Designing a minibinder for a bacterial pleckstrin homology domain

How can a small helical protein grip a surface where greasy side chains lie among charged ones? The site on this Pleckstrin homology domain-containing protein from Actinomycetota spans a short helix, strands and loops, and a binder must cover its hydrocarbon without stranding its charges away from water.

The target: MATLAVEGDELHLQLSTWEKIGAFHSDIRVPTDSVAAVDVATVPRSTVRGMRSPGTGLPGVVALGTWRYRGGPDFIAVYRNRPSVVVTLRNQPFTRLIVSVDDPDAVAAEIRRAIPSAAA

The starting binder, 66 residues in three helices: DKKNEKEAKRLMKKFLDFVKRATKDVDTKSKKAVNALLDRIKGDPEYIQIMKSFSDFFEKVEKEEQ

Predicted starting complex, target first:
Amino acid sequence: MATLAVEGDELHLQLSTWEKIGAFHSDIRVPTDSVAAVDVATVPRSTVRGMRSPGTGLPGVVALGTWRYRGGPDFIAVYRNRPSVVVTLRNQPFTRLIVSVDDPDAVAAEIRRAIPSAAA
Amino acid sequence: DKKNEKEAKRLMKKFLDFVKRATKDVDTKSKKAVNALLDRIKGDPEYIQIMKSFSDFFEKVEKEEQ
């Protein structure tokens, strides 16, 4: 499962090797000052819509890759029965990162603490 | 359902077997090596077929849930 962590002045989405192959994408690093908003989605399947290109998934189990939806593209790494963190970005290749994590409230709080005061 | 679950398991096994073969001689801790691997597999007919199989299966299951 992917991890989402603040490392210095960057937000790092770390993918396992099989996730990279399935998503056809490497790890994603974005500046913390590119983060516009952070939310927690308790029903992550409802946040994953649109046309997958490229990526892989098992419907109702996992969605992994780039999703081209209204306002996209989004990068998705979502697993069934796991809440996700939704990170909205500005001036980045992806509009949103939607990532299932073990402790979404803790992850969201970490990211919010790293957002520059302009996000307040 | 059980039929879709069996197909999903089959596709995942096929995918993971491909991953095992594709990463056999790759330092998966190296960002450069993994990026080179991704560039290499994007034109691999087996990889393309597997990704298409997932796409077709995903689309089929979504329509059945309608």

All structures and outcomes here are computed, and none has been tested by experiment. Each variant is made from the best design so far and compared with it, and replacements are always in the binder.

1. Problem: Val61, in the binder's third helix, rests on the target's Pro59. Following valine 61 to alanine, how does predicted binding compare? Solution: It is comparable, and valine stays. The variant has no reliable pose, so alanine's contacts are unknown.

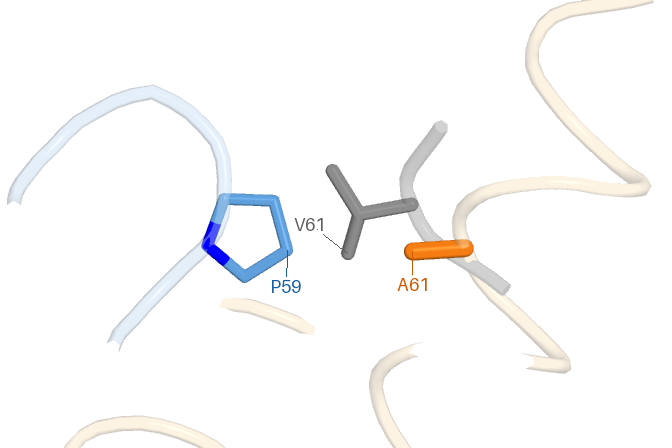
Valine 61 to alanine near the target's Pro59, with the old side chain gray, the new one orange and target residues blue. Here and below, any dashes link polar atoms that lie close in one sampled model; the text follows the consensus of the predictions, so the two can differ.

2. Problem: Binder Met12, in the first helix, lies against target Leu58. In the third, Met51 grazes the target's Gly22, Gly55 and Thr56, and Ser55 its Arg52. Would methionine 12 to phenylalanine, methionine 51 to serine and serine 55 to tryptophan together make binding worse or better? Solution: Worse, by prediction, and all are dropped. The pose is uncertain, and no single replacement can be blamed.

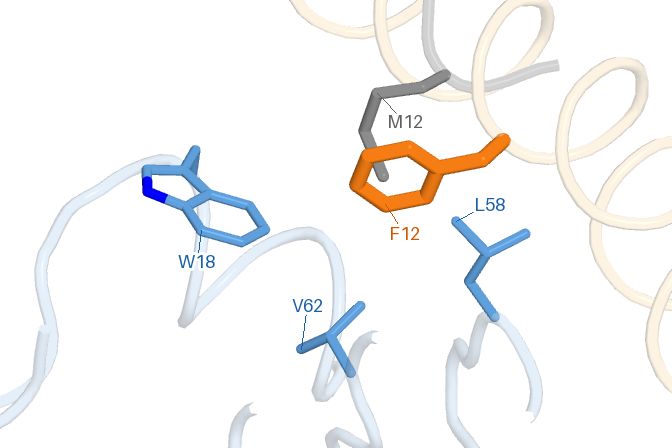
Methionine 12 to phenylalanine, with target Trp18, Leu58 and Val62.

3. Problem: Binder Ser55 only brushes target Arg52. Does serine 55 to lysine improve or worsen binding? Solution: Neither; the prediction looks neutral, and serine remains. Lysine might repel arginine, but there is no trustworthy pose to check.

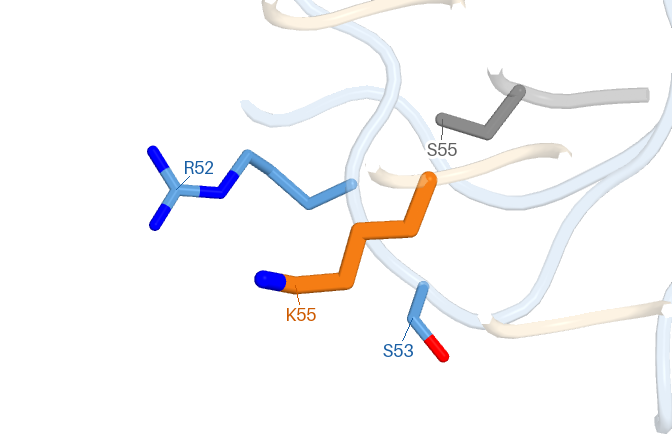
Serine 55 to lysine, with target Arg52 and Ser53.

4. Problem: Glu65, near the binder's end, forms a salt bridge with target Arg45. Is binding enhanced by glutamate 65 to histidine? Solution: No, predicted binding is essentially unaltered, and glutamate stays. Histidine makes no lasting contact, which suggests the bridge contributes little.

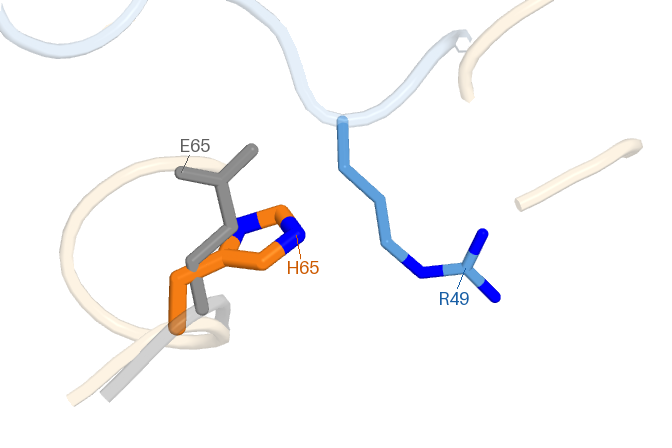
Glutamate 65 to histidine near target Arg49, with the old binder laid onto the new pose.

5. Problem: Leu38, in the binder's second helix, nestles against the target's Lys20, Ile21 and Ser26. Say we make leucine 38 to isoleucine: gain, loss or no real change? Solution: A predicted loss, so leucine stays. No dependable pose emerges, but isoleucine branches next to the backbone and may suit this helix and surface less well.

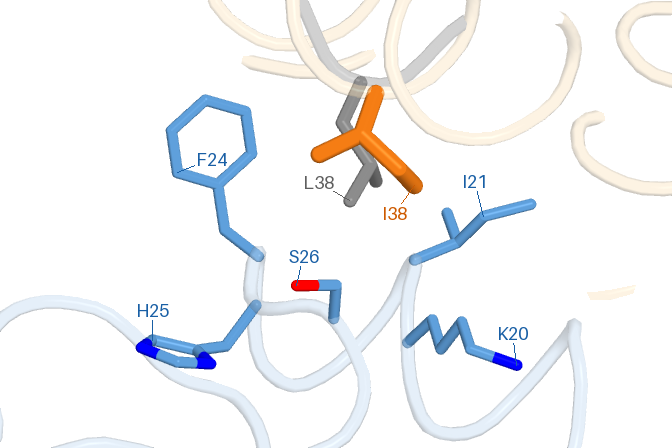
Leucine 38 to isoleucine, laid onto the earlier design's pose, with target Lys20, Ile21, Phe24, His25 and Ser26.

6. Problem: Phe54, in the binder's third helix, leans on target Thr56. Following phenylalanine 54 to methionine, how does binding compare? Solution: It is predicted to be better, and methionine is carried forward. It meets target Leu58, probably because a flexible chain can settle against that greasy strand residue more easily than a rigid ring.

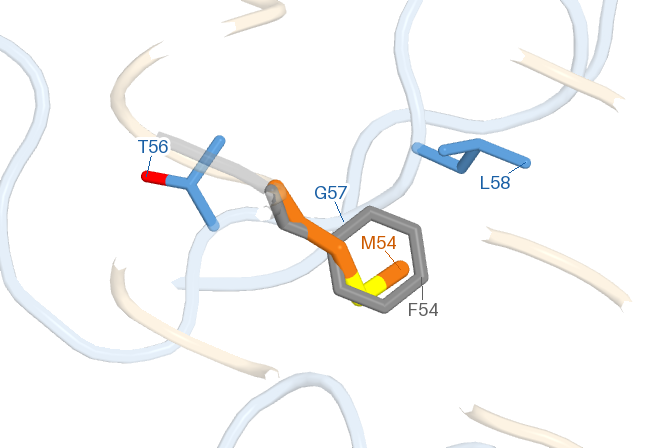
Phenylalanine 54 to methionine, with target Thr56, Gly57 and Leu58.

7. Problem: Binder Phe58, a turn further along, now sits against the target's Arg52 and Pro59. Would phenylalanine 58 to glutamate make binding worse or better? Solution: Better, as modelled, and glutamate is kept. It forms a salt bridge with Arg52 while lying against the target's Gly57 and Pro59, so it likely supplies both charge pairing and packing. Elsewhere, binder Leu16 reaches target Trp18, binder Leu38 leaves target Lys20, and binder Glu62 loses its own bridge to Arg52.

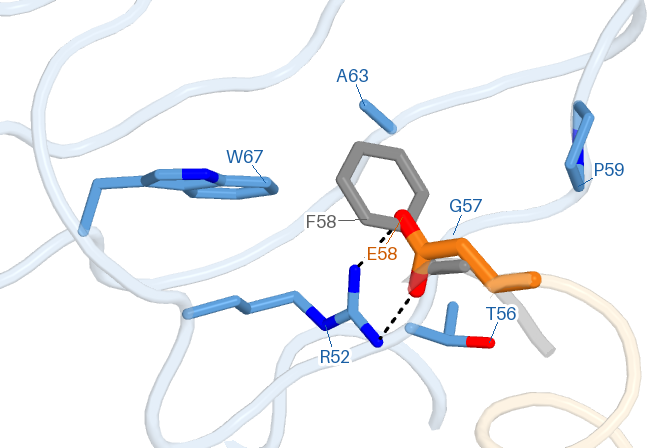
Phenylalanine 58 to glutamate, with target residues including Arg52, Gly57 and Pro59.

8. Problem: Val34, in the binder's second helix, makes only glancing contact with target Lys20. Does valine 34 to alanine improve or worsen binding? Solution: It greatly worsens predicted binding, and valine stays. The variant cannot be placed reliably, and so light a contact hardly explains the drop. Perhaps valine supports the binder's own fold.

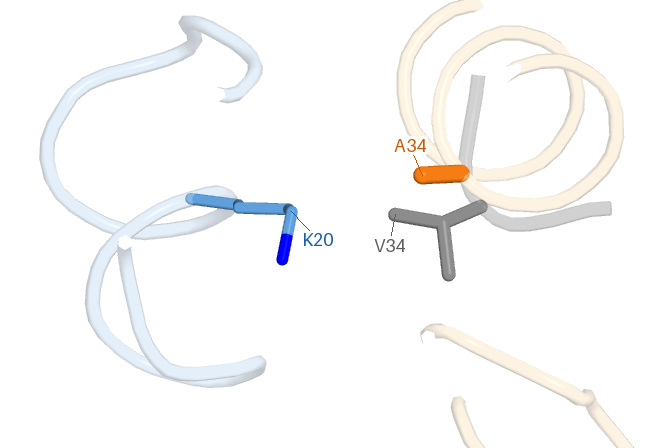
Valine 34 to alanine, with target Lys20.

9. Problem: Lys31, in the binder's second helix, lay near target Arg29 at the start and now has no stable contact. Is binding enhanced by lysine 31 to glutamate? Solution: Yes, predicted binding is enhanced, and glutamate is adopted. It forms a salt bridge with Arg29, which apparently outweighs the like charge of the target's nearby Asp27.

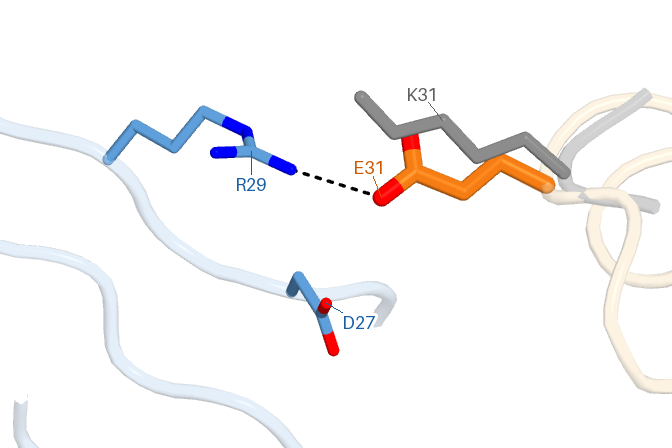
Lysine 31 to glutamate, with target Asp27 and Arg29.

10. Problem: Binder Glu58 pairs with target Arg52 and touches the target's Gly57 and Pro59. Say we make glutamate 58 to phenylalanine: gain, loss or no real change? Solution: A computed loss, so glutamate stays. The ring touches the same residues but cannot form the salt bridge, the likely cost. Binder Met51 gains contact with target Gly55 and binder Ser55 hydrogen bonds to Arg52, while binder Met12 leaves target Trp18.

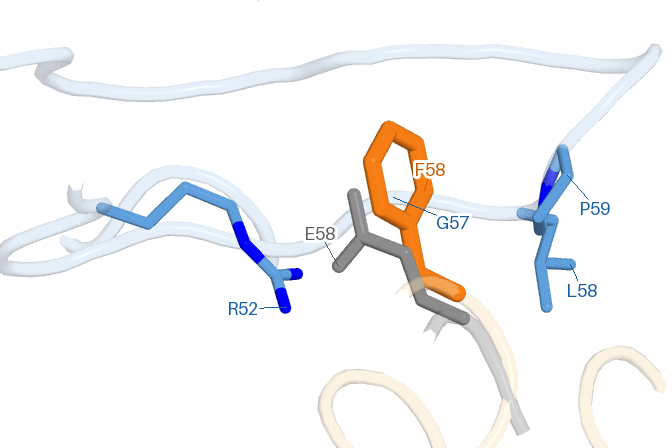
Glutamate 58 to phenylalanine, with target Arg52, Gly57, Leu58 and Pro59.

11. Problem: Ile41, in the binder's second helix, presses on target Ile21. Following isoleucine 41 to leucine, how does binding compare? Solution: It is predicted to be better, and leucine is carried forward. The partner is still Ile21, so the contacts alone do not explain the gain. Leucine may fit more snugly or favor the helix.

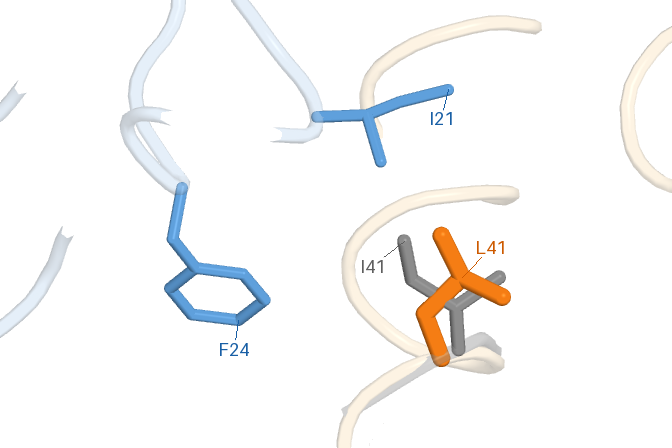
Isoleucine 41 to leucine, with target Ile21 and Phe24.

12. Problem: Pro45, early in the binder's third helix, has no steady hold on the target. Would proline 45 to lysine make binding worse or better? Solution: Neither, by prediction, and proline remains. Lysine also finds no partner, as expected away from the interface.

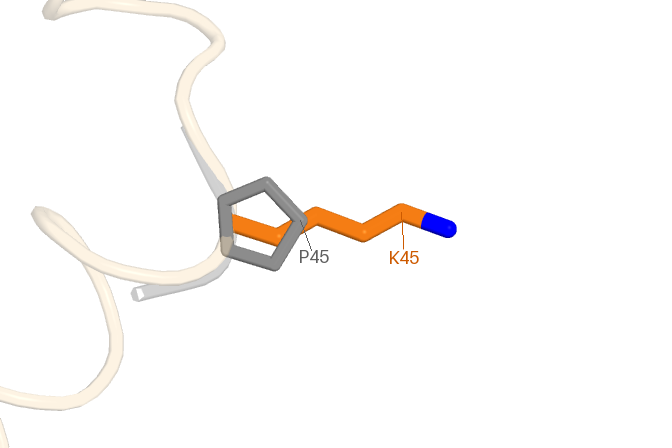
Proline 45 to lysine, with no target residue close enough to draw.

13. Problem: The binder's own Lys20, in its first helix, makes no regular target contact. Does lysine 20 to glutamate improve or worsen binding? Solution: Neither; it looks neutral in the model, and lysine stays. Glutamate is equally unengaged, so charge here seems to matter little.

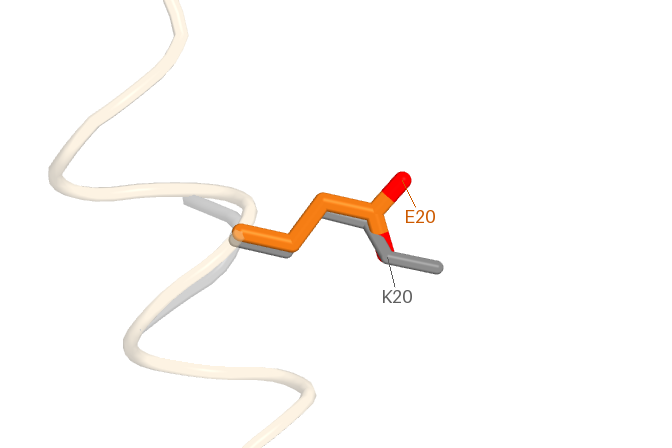
Lysine 20 to glutamate, with no target residue near enough to show.

14. Problem: Binder Asp1 and Asp44, in loops, and Asp39, in the second helix, all lack steady target contacts. Is binding enhanced by aspartate 1 to serine, aspartate 39 to leucine and aspartate 44 to asparagine together? Solution: Yes, predicted binding is enhanced, and all three are kept. None of the new residues engages the target, so contacts do not explain the gain. Reduced negative charge or a steadier fold may help, but no one replacement can be credited.

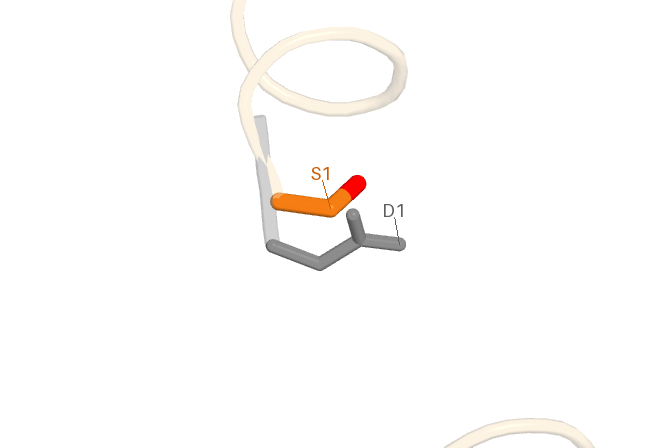
Aspartate 1 to serine, with no target residue close enough to draw.

15. Problem: Tyr47, in the binder's third helix, hydrogen bonds to the backbone of target Ile21 and rests on both that residue and target Phe24. Say we make tyrosine 47 to tryptophan: gain, loss or no real change? Solution: A predicted loss, and tyrosine stays. Tryptophan keeps only the packing on Ile21, suggesting that tyrosine's hydroxyl and smaller ring fit better. The binder's Phe15, Glu31 and Lys42 also lose the target's Ile21, Arg29 and Phe24, respectively. New contacts from binder Met12 to target Val61, and from binder Thr23 and Thr28 to target Thr17, apparently do not compensate.

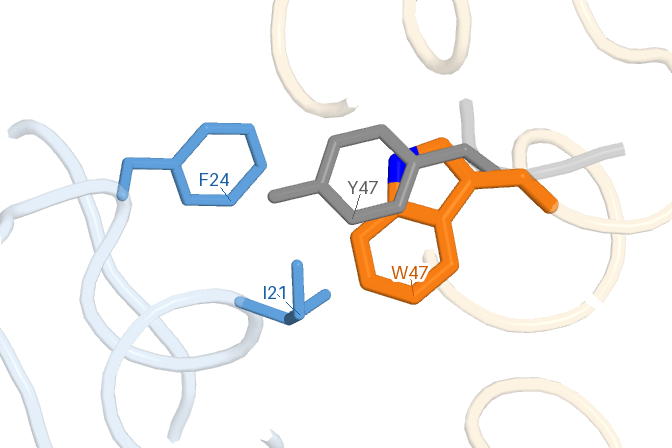
Tyrosine 47 to tryptophan, with target Ile21 and Phe24.

16. Problem: Binder Leu41 sits against target Ile21. Following leucine 41 to valine, how does binding compare? Solution: It is predicted to be worse, and leucine stays. The shorter valine scarcely reaches Ile21. Like isoleucine, it also branches next to the backbone, so both reach and shape probably count.

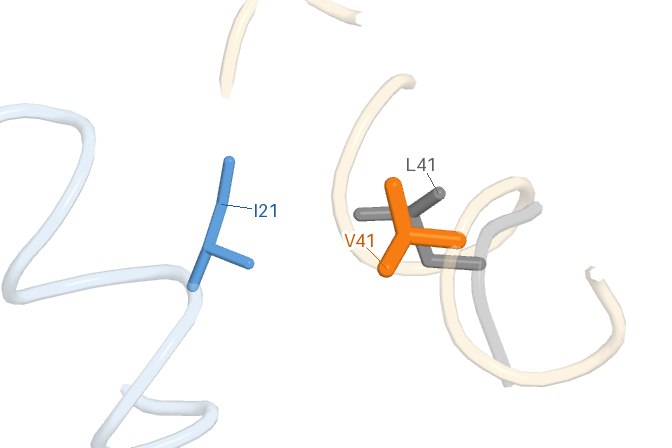
Leucine 41 to valine, with target Ile21.

The best design overall is variant 14, carrying Ser1, Glu31, Leu39, Leu41, Asn44, Met54 and Glu58. It is predicted to bind far better than the start, with a confidently modelled interface.

Its sequence: SKKNEKEAKRLMKKFLDFVKRATKDVDTKSEKAVNALLLRLKGNPEYIQIMKSMSDFEEKVEKEEQ

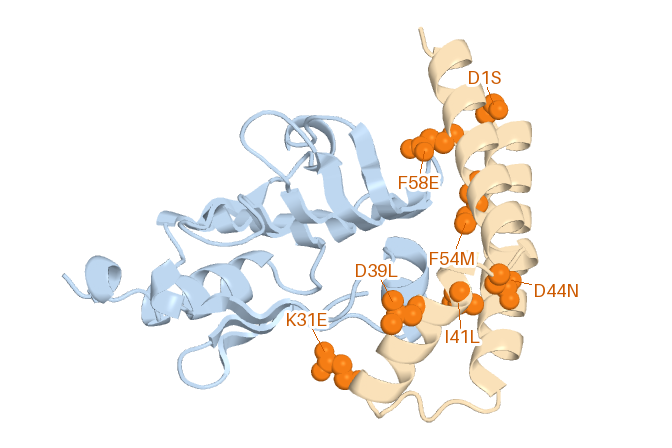
The final complex, with the target pale blue, the binder pale orange and side chains that differ from the start as orange spheres.

What does this target want? The predictions favor hydrophobic cover for its Trp18, Ile21 and Phe24, supplied mainly by the binder's Met12, Phe15, Leu16, Val19, Leu38, Leu41 and Tyr47. Leucine is preferred at 38 and 41, and tyrosine at 47, where it bonds to the target's backbone. The target's Leu58 and Pro59 take further greasy contacts from binder Leu11, Met12, Phe57, Val61 and a flexible Met54.

The predictions also favor acids facing the target's arginines: binder Glu31 at Arg29 and Glu58 at Arg52. Binder Glu5 pairs with target Arg80 too, though no variant tests it. They disfavor isoleucine at binder position 38, isoleucine or valine at 41, tryptophan at 47, phenylalanine at 54 or 58, lysine at 31 and, most sharply, shrinking Val34 to alanine.